# An Antibody Against a Stress-Response A/B Barrel Protein

An aspartate near the end of a helix, flanked by lysine and isoleucine, marks the site on this target, a stress-response A/B barrel domain-containing protein from Gammaproteobacteria. The binder is an antibody Fv. All structures and binding effects here are computed rather than measured, so they may be mistaken.

Target: MFHMLSCFNLKSGVTINDFQKALAILDAHLKDINMLYSTGNIGRRKRYRIMDTDDERSHEYFFVMTFSDLSQCDRSIEYVYSEEEPGYSIHRAVWTKVDNPIFICWEDI

Starting antibody: VH: EVQLVESGGGLVQPGGSLRLSCATSGFTISKYSVSWVRQAPGKGLVWIGEVNGRRDETNYTPSLKDQFTISRDNAKNTLYLQMNSLRAEDTAVYYCTRIYIIVDDDDFELTYYWGQGTLVTVSS VL: DIQMTQSPSSLSASVGDRVTITCRASQDINSNLNWYQQKPGKAPKLLIYYAMFLQSGVPSRFSGSGSGTDFTFTISSLQPEDIATYYCQQDYPGIWTFGQGTKLEIK

The two are predicted to dock like this:
Amino acid sequence: MFHMLSCFNLKSGVTINDFQKALAILDAHLKDINMLYSTGNIGRRKRYRIMDTDDERSHEYFFVMTFSDLSQCDRSIEYVYSEEEPGYSIHRAVWTKVDNPIFICWEDI
Amino acid sequence: EVQLVESGGGLVQPGGSLRLSCATSGFTISKYSVSWVRQAPGKGLVWIGEVNGRRDETNYTPSLKDQFTISRDNAKNTLYLQMNSLRAEDTAVYYCTRIYIIVDDDDFELTYYWGQGTLVTVSS
Amino acid sequence: DIQMTQSPSSLSASVGDRVTITCRASQDINSNLNWYQQKPGKAPKLLIYYAMFLQSGVPSRFSGSGSGTDFTFTISSLQPEDIATYYCQQDYPGIWTFGQGTKLEIK
């Protein structure tokens, strides 16, 4: 499996419910065309004691998208940036709701 | 306008075969997944399988995999369900269905379009 | 396969009652759960997707909640037109699984 962690804040006036709805539609679309395996639940950052050691980032929200392999992830990324509808607009609807997103990827051992 | 219309149902003897069609309009089936779902009289919904448009891959409910084959004709915008070695328990209404997402600027609408269904009766 | 256990299998309630239907997945499906309404002789109609979002045009008396393995569908005030069979459905990649359905009747 290949995984992508998304870290983000919401733009002013955007609720997490607005983001969740946009994300649900992106998830449904990408699964429909075999360009995504799954989307995990959105988590909210908790400053858990001294274990939360990252003072550089202020991202409040996180979720993981999982792809069957790197090839599926590559196809998905190519598609959502290709200007082909409906994926282009669906993908933009998610990321125009956020500030300063960061993405961290990894592959299962 | 997205439409799905099933046809080819009817009476068939046990052990027989039948091919169902799902005529589609309003979208290109070669790009998107379309599924077959059945419902026996007075029973619940059972997903049979799908064809995935972008990869031309099929997925099936494992217990039905040996009996059913899903295919499509992209030029005719038509999905098929080939049913073999039919048994009385395969008597059902057969539906085709597809997810539909409308994008209108910042507005999204998600639904599933369903056909009207076609009845297959397996009886002596 | 992911199995969906829906409860109850049938339910009788009066107009105005609060109705609750539950669905349990055999493994964590996050929020990948839909709720359908099916009236006799009709194809299923999507009411709720992603566990909690109402389909356009669905009355606000319908709601959904839950994530992981346990999901709840609620009608806040039952109306006569809500007589139907209700199904949960997981849309985990590759395979769909439906609950066995809940037949809802008016007392």
């Amino acid at each position: 499996m290949f995984h992508m962690l998304s870290c983000f804040n919401l733009k002013s006036g955007v609720t997490i419910n607005d983001f969740q709805k946009a994300l649900a539609i992106l998830d449904a679309h990408l699964k429909d065309i075999n360009m995504l395996y799954s989307t995990g639940n959105i988590g909210r950052r908790k400053r858990y004691r001294i274990m939360d050691t990252d003072d550089e980032r202020s991202h409040e929200y996180f979720f993981v998208m999982t792809f069957s392999d790197l090839s599926q992830c590559d196809r998905s990324i190519e598609y959502v940036y290709s200007e082909e509808e409906p994926g282009y607009s669906i993908h933009r609807a998610v990321w125009t709701k956020v500030d300063n997103p960061i993405f961290i990827c990894w592959e299962d051992i | 306008e997205v439409q799905l219309v099933e046809s080819g149902g009817g009476l068939v003897q046990p052990g027989g075969s039948l091919r169902l069609s799902c005529a589609t309009s309003g979208f290109t089936i070669s790009k998107y997944s379309v599924s077959w779902v059945r419902q026996a009289p007075g029973k619940g919904l059972v997903w049979i399988g799908e064809v995935n448009g972008r990869r031309d891959e099929t997925n099936y409910t494992p217990s039905l995999k040996d009996q059913f084959t899903i295919s499509r004709d992209n030029a005719k915008n038509t999905l098929y369900l080939q049913m073999n070695s039919l048994r009385a328990e395969d008597t059902a209404v057969y539906y085709c269905t597809r997810i539909y997402i409308i994008v209108d600027d910042d507005d999204f609408e998600l639904t599933y379009y369903w056909g009207q269904g076609t009845l297959v009766t397996v009886s002596s | 396969d992911i199995q969906m256990t829906q409860s109850p299998s049938s339910l009788s309630a009066s107009v105005g009652d609060r109705v609750t239907i539950t669905c349990r997945a055999s493994q964590d499906i996050n929020s990948n759960l839909n709720w359908y309404q099916q009236k006799p002789g009709k194809a299923p109609k999507l009411l709720i997707y992603y566990a909690m979002f109402l389909q356009s045009g669905v009355p606000s008396r319908f709601s959904g909640s839950g994530s992981g393995t346990d999901f709840t569908f609620t009608i806040s005030s039952l109306q006569p037109e809500d007589i139907a069979t209700y199904y949960c459905q997981q849309d985990y990649p590759g395979i769909w699984t439906f609950g066995q359905g809940t037949k809802l009747e008016i007392k």

Numbering is sequential along each chain. Each mutant is built on and compared with the baseline, the best design so far.

## CDR-H3 and the helical face

Q: Heavy-chain I101 touches target I25, H29 and I90, heavy-chain F108 touches target I25, S89, I90 and A93, and light-chain Y92 has no steady contact. What do I101→M, F108→Y and Y92→F do together?

A: The mutant ranks about level, so the baseline stays. M101 loses target I90, Y108 shifts to hydrogen-bond with target K21 and K97, and F92 meets target Y37 and S38. Gains and losses may cancel.

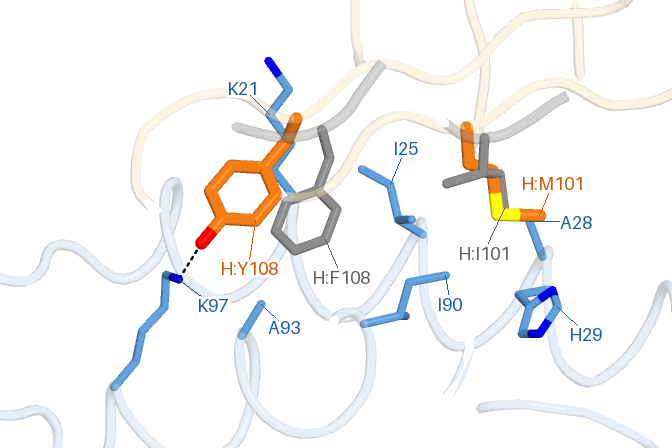
Heavy-chain F108→Y and I101→M near target K21, I25, I90 and K97, with old side chains gray, new ones orange and target residues blue. Each close-up shows one of several predicted models, with close polar atoms joined by dashes; some don't hold up in repeat predictions, and the text doesn't count them.

Q: What about heavy-chain F108→Y alone, on that same largely nonpolar patch?

A: Predicted binding is essentially unchanged, and the replacement is not kept. Tyrosine still covers target S89, I90 and A93, though not I25. The ring appears to tolerate a hydroxyl without profiting from it.

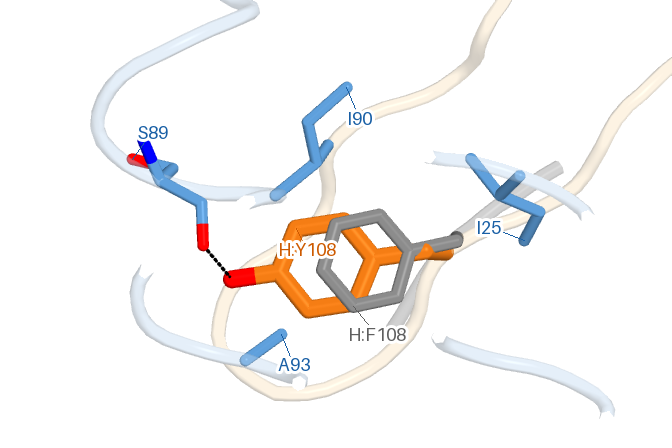
Heavy-chain F108→Y with target I25, S89, I90 and A93.

Q: Light-chain N32 hydrogen-bonds to target K31. How does N32→D fare alongside heavy-chain I101→W and F108→S, both on the helical patch?

A: The set is predicted to diminish binding sharply, and no reliable pose emerges. Tryptophan may crowd the helices while serine leaves them uncovered, but the effects cannot be separated.

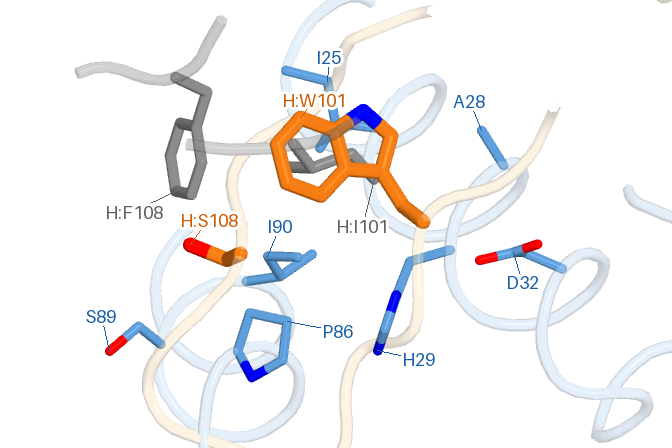
Heavy-chain F108→S and I101→W, laid onto the earlier pose, near target I25, H29, S89 and I90.

Q: Light-chain N30 touches target G40 and bonds to the target T39 backbone, while light-chain F53 lies against target Q20, K21 and A24. What follows from N30→Q and F53→Q, plus heavy-chain I101→L on the helical patch?

A: This mutant ranks far worse, with its placement uncertain. Losing the aromatic ring or altering isoleucine's branching could spoil the fit.

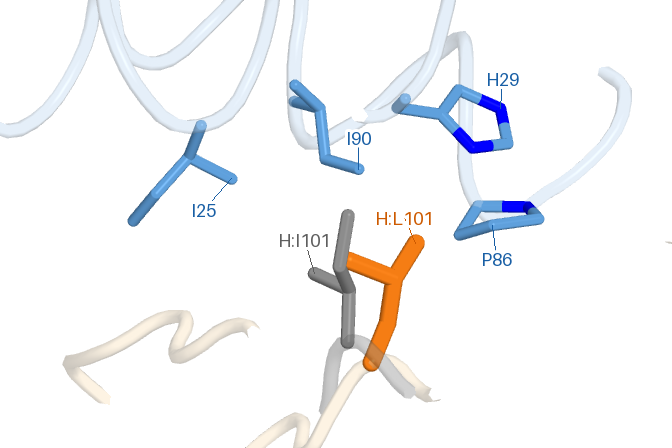
Heavy-chain I101→L with target I25, H29, P86 and I90.

## The helix end and the stretch beyond

Q: Heavy-chain S33 touches target D32 and hydrogen-bonds to its backbone. What does S33→N do?

A: It is predicted to stabilize the complex and enters the baseline. The new residue hydrogen-bonds with target N34 and the backbones of target K31 and D32. Its longer amide, both donor and acceptor, probably suits the exposed polar groups where the helix ends.

Neighbors adjust too. Heavy-chain Y32 and R98 engage target D32, and heavy-chain G53 bonds to target N34 in place of heavy-chain E57.

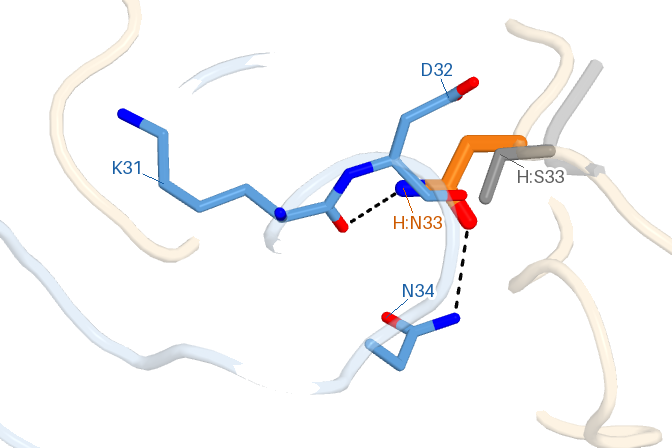
Heavy-chain S33→N with target K31, D32 and N34.

Q: Light-chain N30 bonds to the target T39 backbone and now touches target G40 and N41. What does N30→Q do alone?

A: The ranking barely moves, so the baseline stands. Glutamine bonds to the target N41 backbone instead, while light-chain S31 loses its bond to that residue. This looks like an even trade, and suggests that N30→Q was not the main problem in the earlier combination.

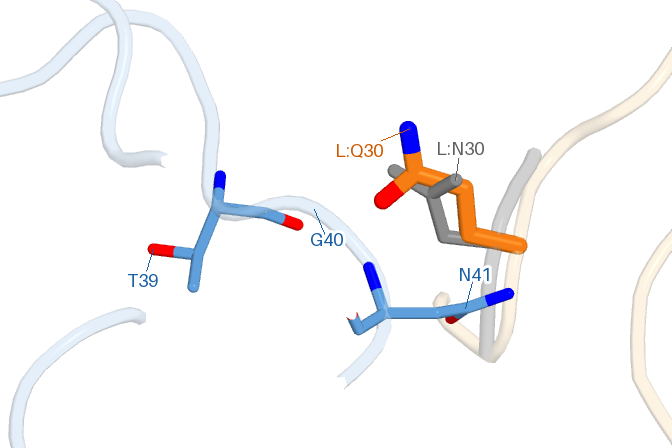
Light-chain N30→Q with target T39, G40 and N41.

Q: Heavy-chain G53 reaches target N34 through a backbone hydrogen bond. What happens with G53→T?

A: The replacement is predicted to destabilize the complex greatly. Threonine makes no lasting contact, and heavy-chain Y32 leaves target D32 and I33. The loop may need glycine's small size or backbone freedom.

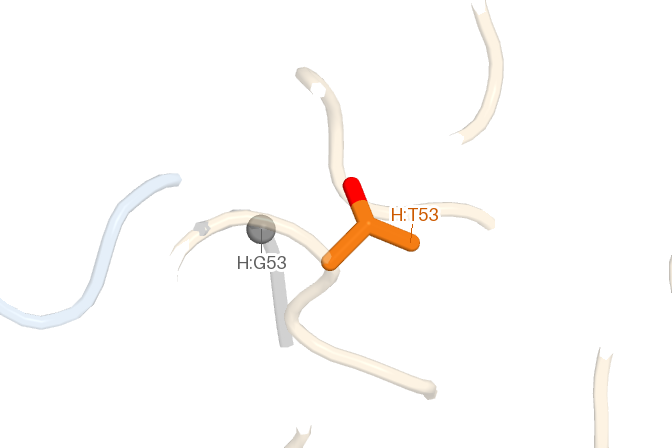
Heavy-chain G53→T, with the old binder laid onto the new pose and no target residue close enough to draw.

## Along the first helix

Q: Light-chain Y49, a framework residue, rests against target I25. How does Y49→L fare?

A: It ranks far worse and yields no dependable pose. Leucine is hydrophobic but may lack the reach or flat surface needed to meet the helix and support nearby loops.

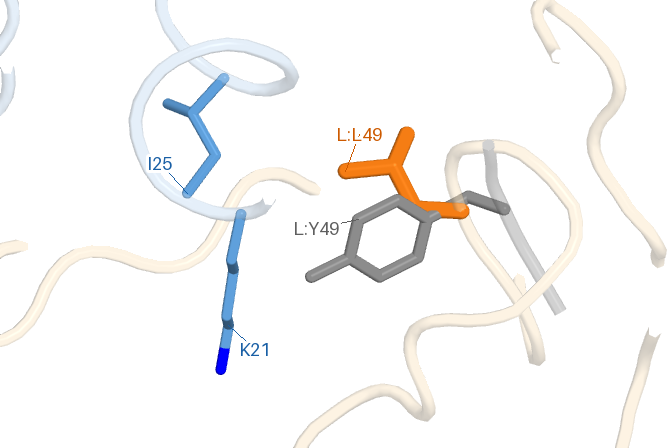
Light-chain Y49→L with target K21 and I25.

Q: Heavy-chain G53 bonds to target N34, heavy-chain R55 sits near the like-charged target R75, and light-chain F53 touches target Q20 and K21. What do heavy-chain G53→D and R55→S with light-chain F53→Y bring?

A: Together they are predicted to diminish binding severely, leaving the pose unresolved. Given the threonine result, losing glycine is a plausible cause, though it is not isolated here.

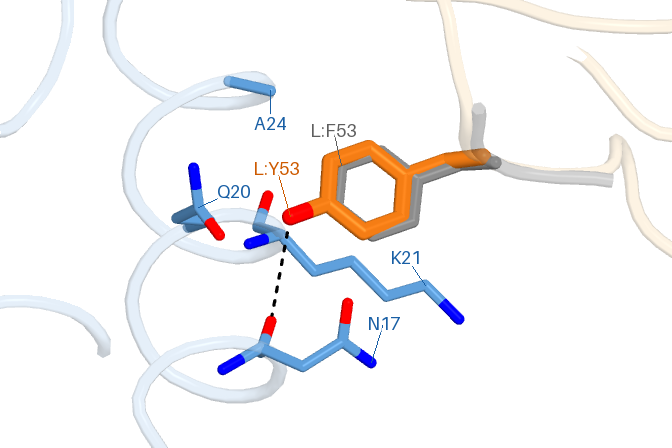
Light-chain F53→Y with target N17, Q20, K21 and A24.

Q: Heavy-chain R98 forms a salt bridge with target D32. What is the effect of R98→M?

A: The mutant ranks much worse. Methionine finds no steady partner, and heavy-chain Y32 again loses target D32 and I33. A neutral chain cannot balance the aspartate's charge, which probably loosens the surrounding network.

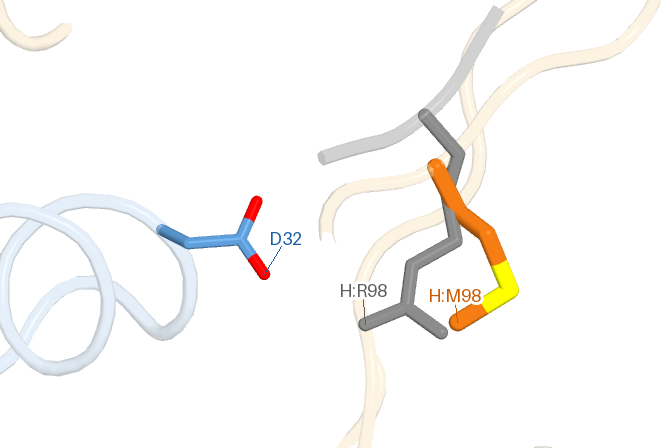
Heavy-chain R98→M with target D32.

## CDR-H2 and its neighbors

Q: Heavy-chain R54 touches target I33 and forms a salt bridge with target E84. What does R54→K do?

A: It is predicted to diminish binding. Lysine loses both contacts and lies near positive target R75, while heavy-chain G53 loses its bond to target N34. Arginine's reach and broad tip seem to matter beyond charge alone.

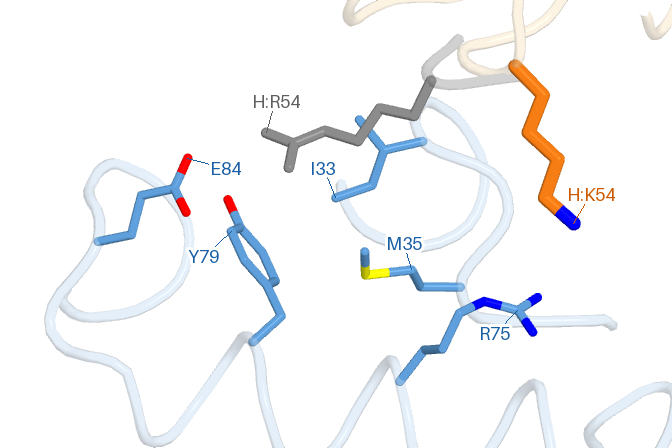
Heavy-chain R54→K with target I33, R75 and E84.

Q: Heavy-chain N52 lies against target N34. How does N52→D compare?

A: A large destabilization is predicted, with no trustworthy pose. The shape hardly changes, so the likely cost is a negative charge partly buried in the vicinity of target D32.

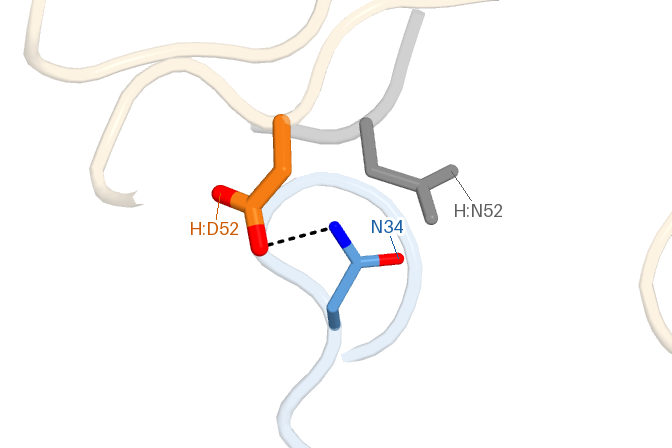
Heavy-chain N52→D with target N34.

Q: In the heavy chain, R54 meets target I33 and E84, R55 is near target R75, and L110 touches target I25. What comes of R54→Y, R55→S and L110→F?

A: The combination ranks far worse and cannot be placed with confidence. A lost salt bridge or crowding at target I25 could contribute.

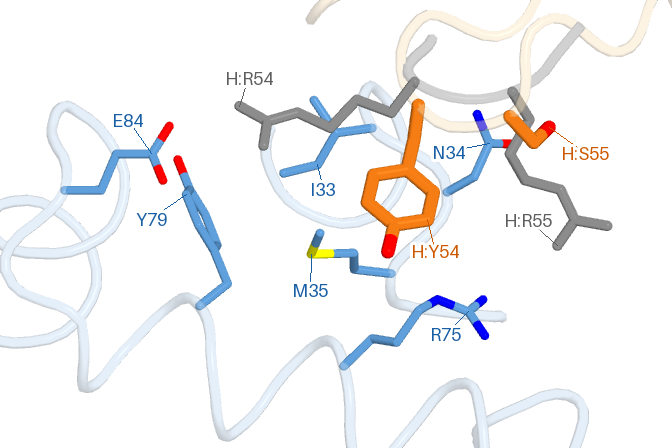
Heavy-chain R54→Y and R55→S with target I33, N34, R75 and E84.

Q: And heavy-chain R54→Y alone, at the contact with target I33 and E84?

A: This ranks worse, though less drastically, hinting that the other replacements added harm. Tyrosine lies against target N34 and R75, and heavy-chain K31 pairs with target E84. As with lysine, the arginine's contacts and the heavy-chain G53 bond vanish, which probably explains the decline.

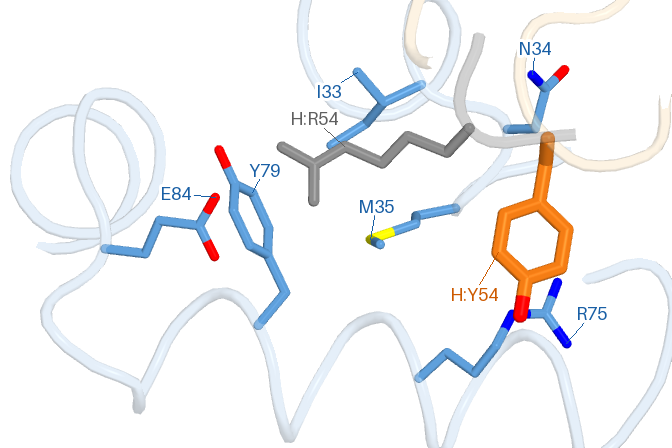
Heavy-chain R54→Y with target I33, N34, R75 and E84.

## The light-chain rim and the heavy-chain center

Q: In the light chain, N30 contacts target T39, G40 and N41, S31 bonds to target N41, and F53 touches target Q20 and K21. What do N30→D, S31→F and F53→S do?

A: They are predicted to diminish binding greatly, and no convincing pose remains. New charge, added bulk and a lost ring are all possible causes.

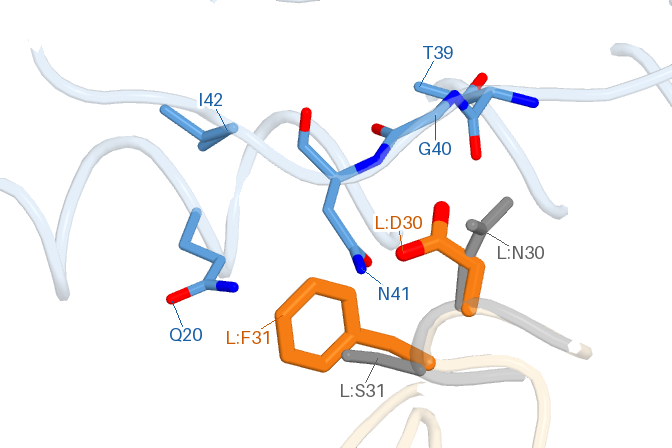
Light-chain N30→D and S31→F, laid onto the earlier pose, near target T39, G40 and N41.

Q: Heavy-chain I99 touches target A28 and D32, light-chain N30 contacts target T39, G40 and N41, and light-chain M52 only grazes target N17 and Q20. How do I99→L, N30→Q and M52→K fare?

A: The set is predicted to boost binding, and all of it joins the baseline. L99 keeps the same partners, Q30 retains target G40 and N41, and K52 hydrogen-bonds to target N17 and Q20. Lysine plausibly suits those amides better than methionine, but no mutant isolates its contribution.

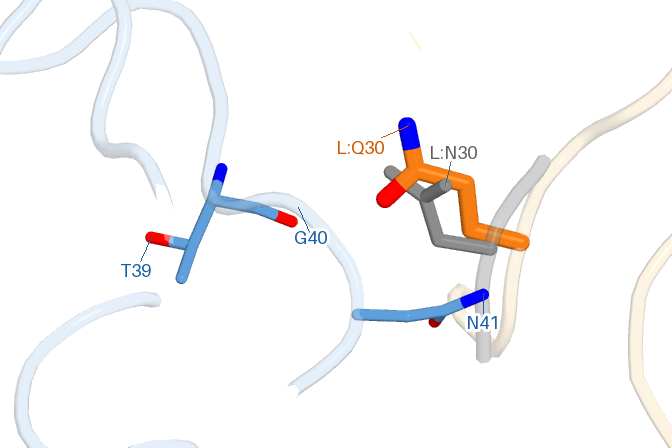
Light-chain N30→Q with target T39, G40 and N41.

Q: Heavy-chain N52 still lies against target N34. What does N52→L do?

A: The mutant ranks better and becomes the baseline. Leucine touches the same residue, so the contacts do not explain the gain. Considered with the aspartate result, it suggests a sheltered position where a nonpolar group is easier to bury.

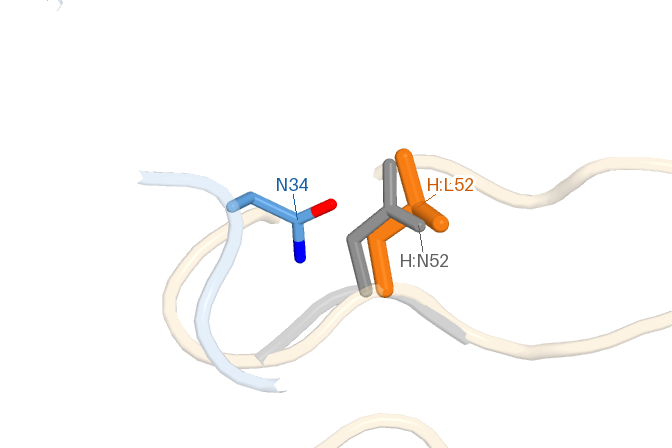
Heavy-chain N52→L with target N34.

## What the target wants

The best design carries heavy-chain S33→N, N52→L and I99→L with light-chain N30→Q and M52→K. It ranks far better than the start and has a confidently predicted interface.

Final antibody: VH: EVQLVESGGGLVQPGGSLRLSCATSGFTISKYNVSWVRQAPGKGLVWIGEVLGRRDETNYTPSLKDQFTISRDNAKNTLYLQMNSLRAEDTAVYYCTRLYIIVDDDDFELTYYWGQGTLVTVSS VL: DIQMTQSPSSLSASVGDRVTITCRASQDIQSNLNWYQQKPGKAPKLLIYYAKFLQSGVPSRFSGSGSGTDFTFTISSLQPEDIATYYCQQDYPGIWTFGQGTKLEIK

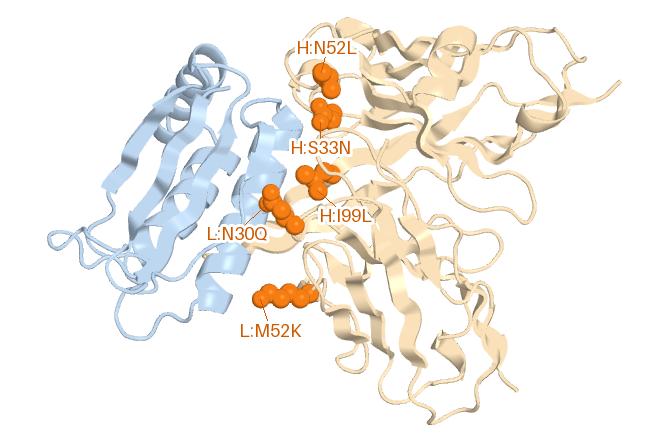
The final complex, with target pale blue, binder pale orange and side chains that differ from the start as orange spheres.

Around target K31 to N34, the predictions favor an amide at heavy-chain 33, leucine at heavy-chain 52 and glycine at heavy-chain 53. They also favor arginines at heavy-chain 98 and 54, paired with target D32 and E84.

On the helical face around target I25 and I90, they favor keeping hydrophobic cover: isoleucine or perhaps methionine at heavy-chain 101, phenylalanine or tyrosine at heavy-chain 108, and tyrosine at light-chain 49. At the rim, light-chain 30 accepts either amide. Lysine at light-chain 52 and leucine at heavy-chain 99 have support only in combination.

The predictions argue against negative charge at heavy-chain 52, a side chain at heavy-chain 53, shrinking light-chain Y49, or giving up either salt-bridging arginine, even for lysine at heavy-chain 54.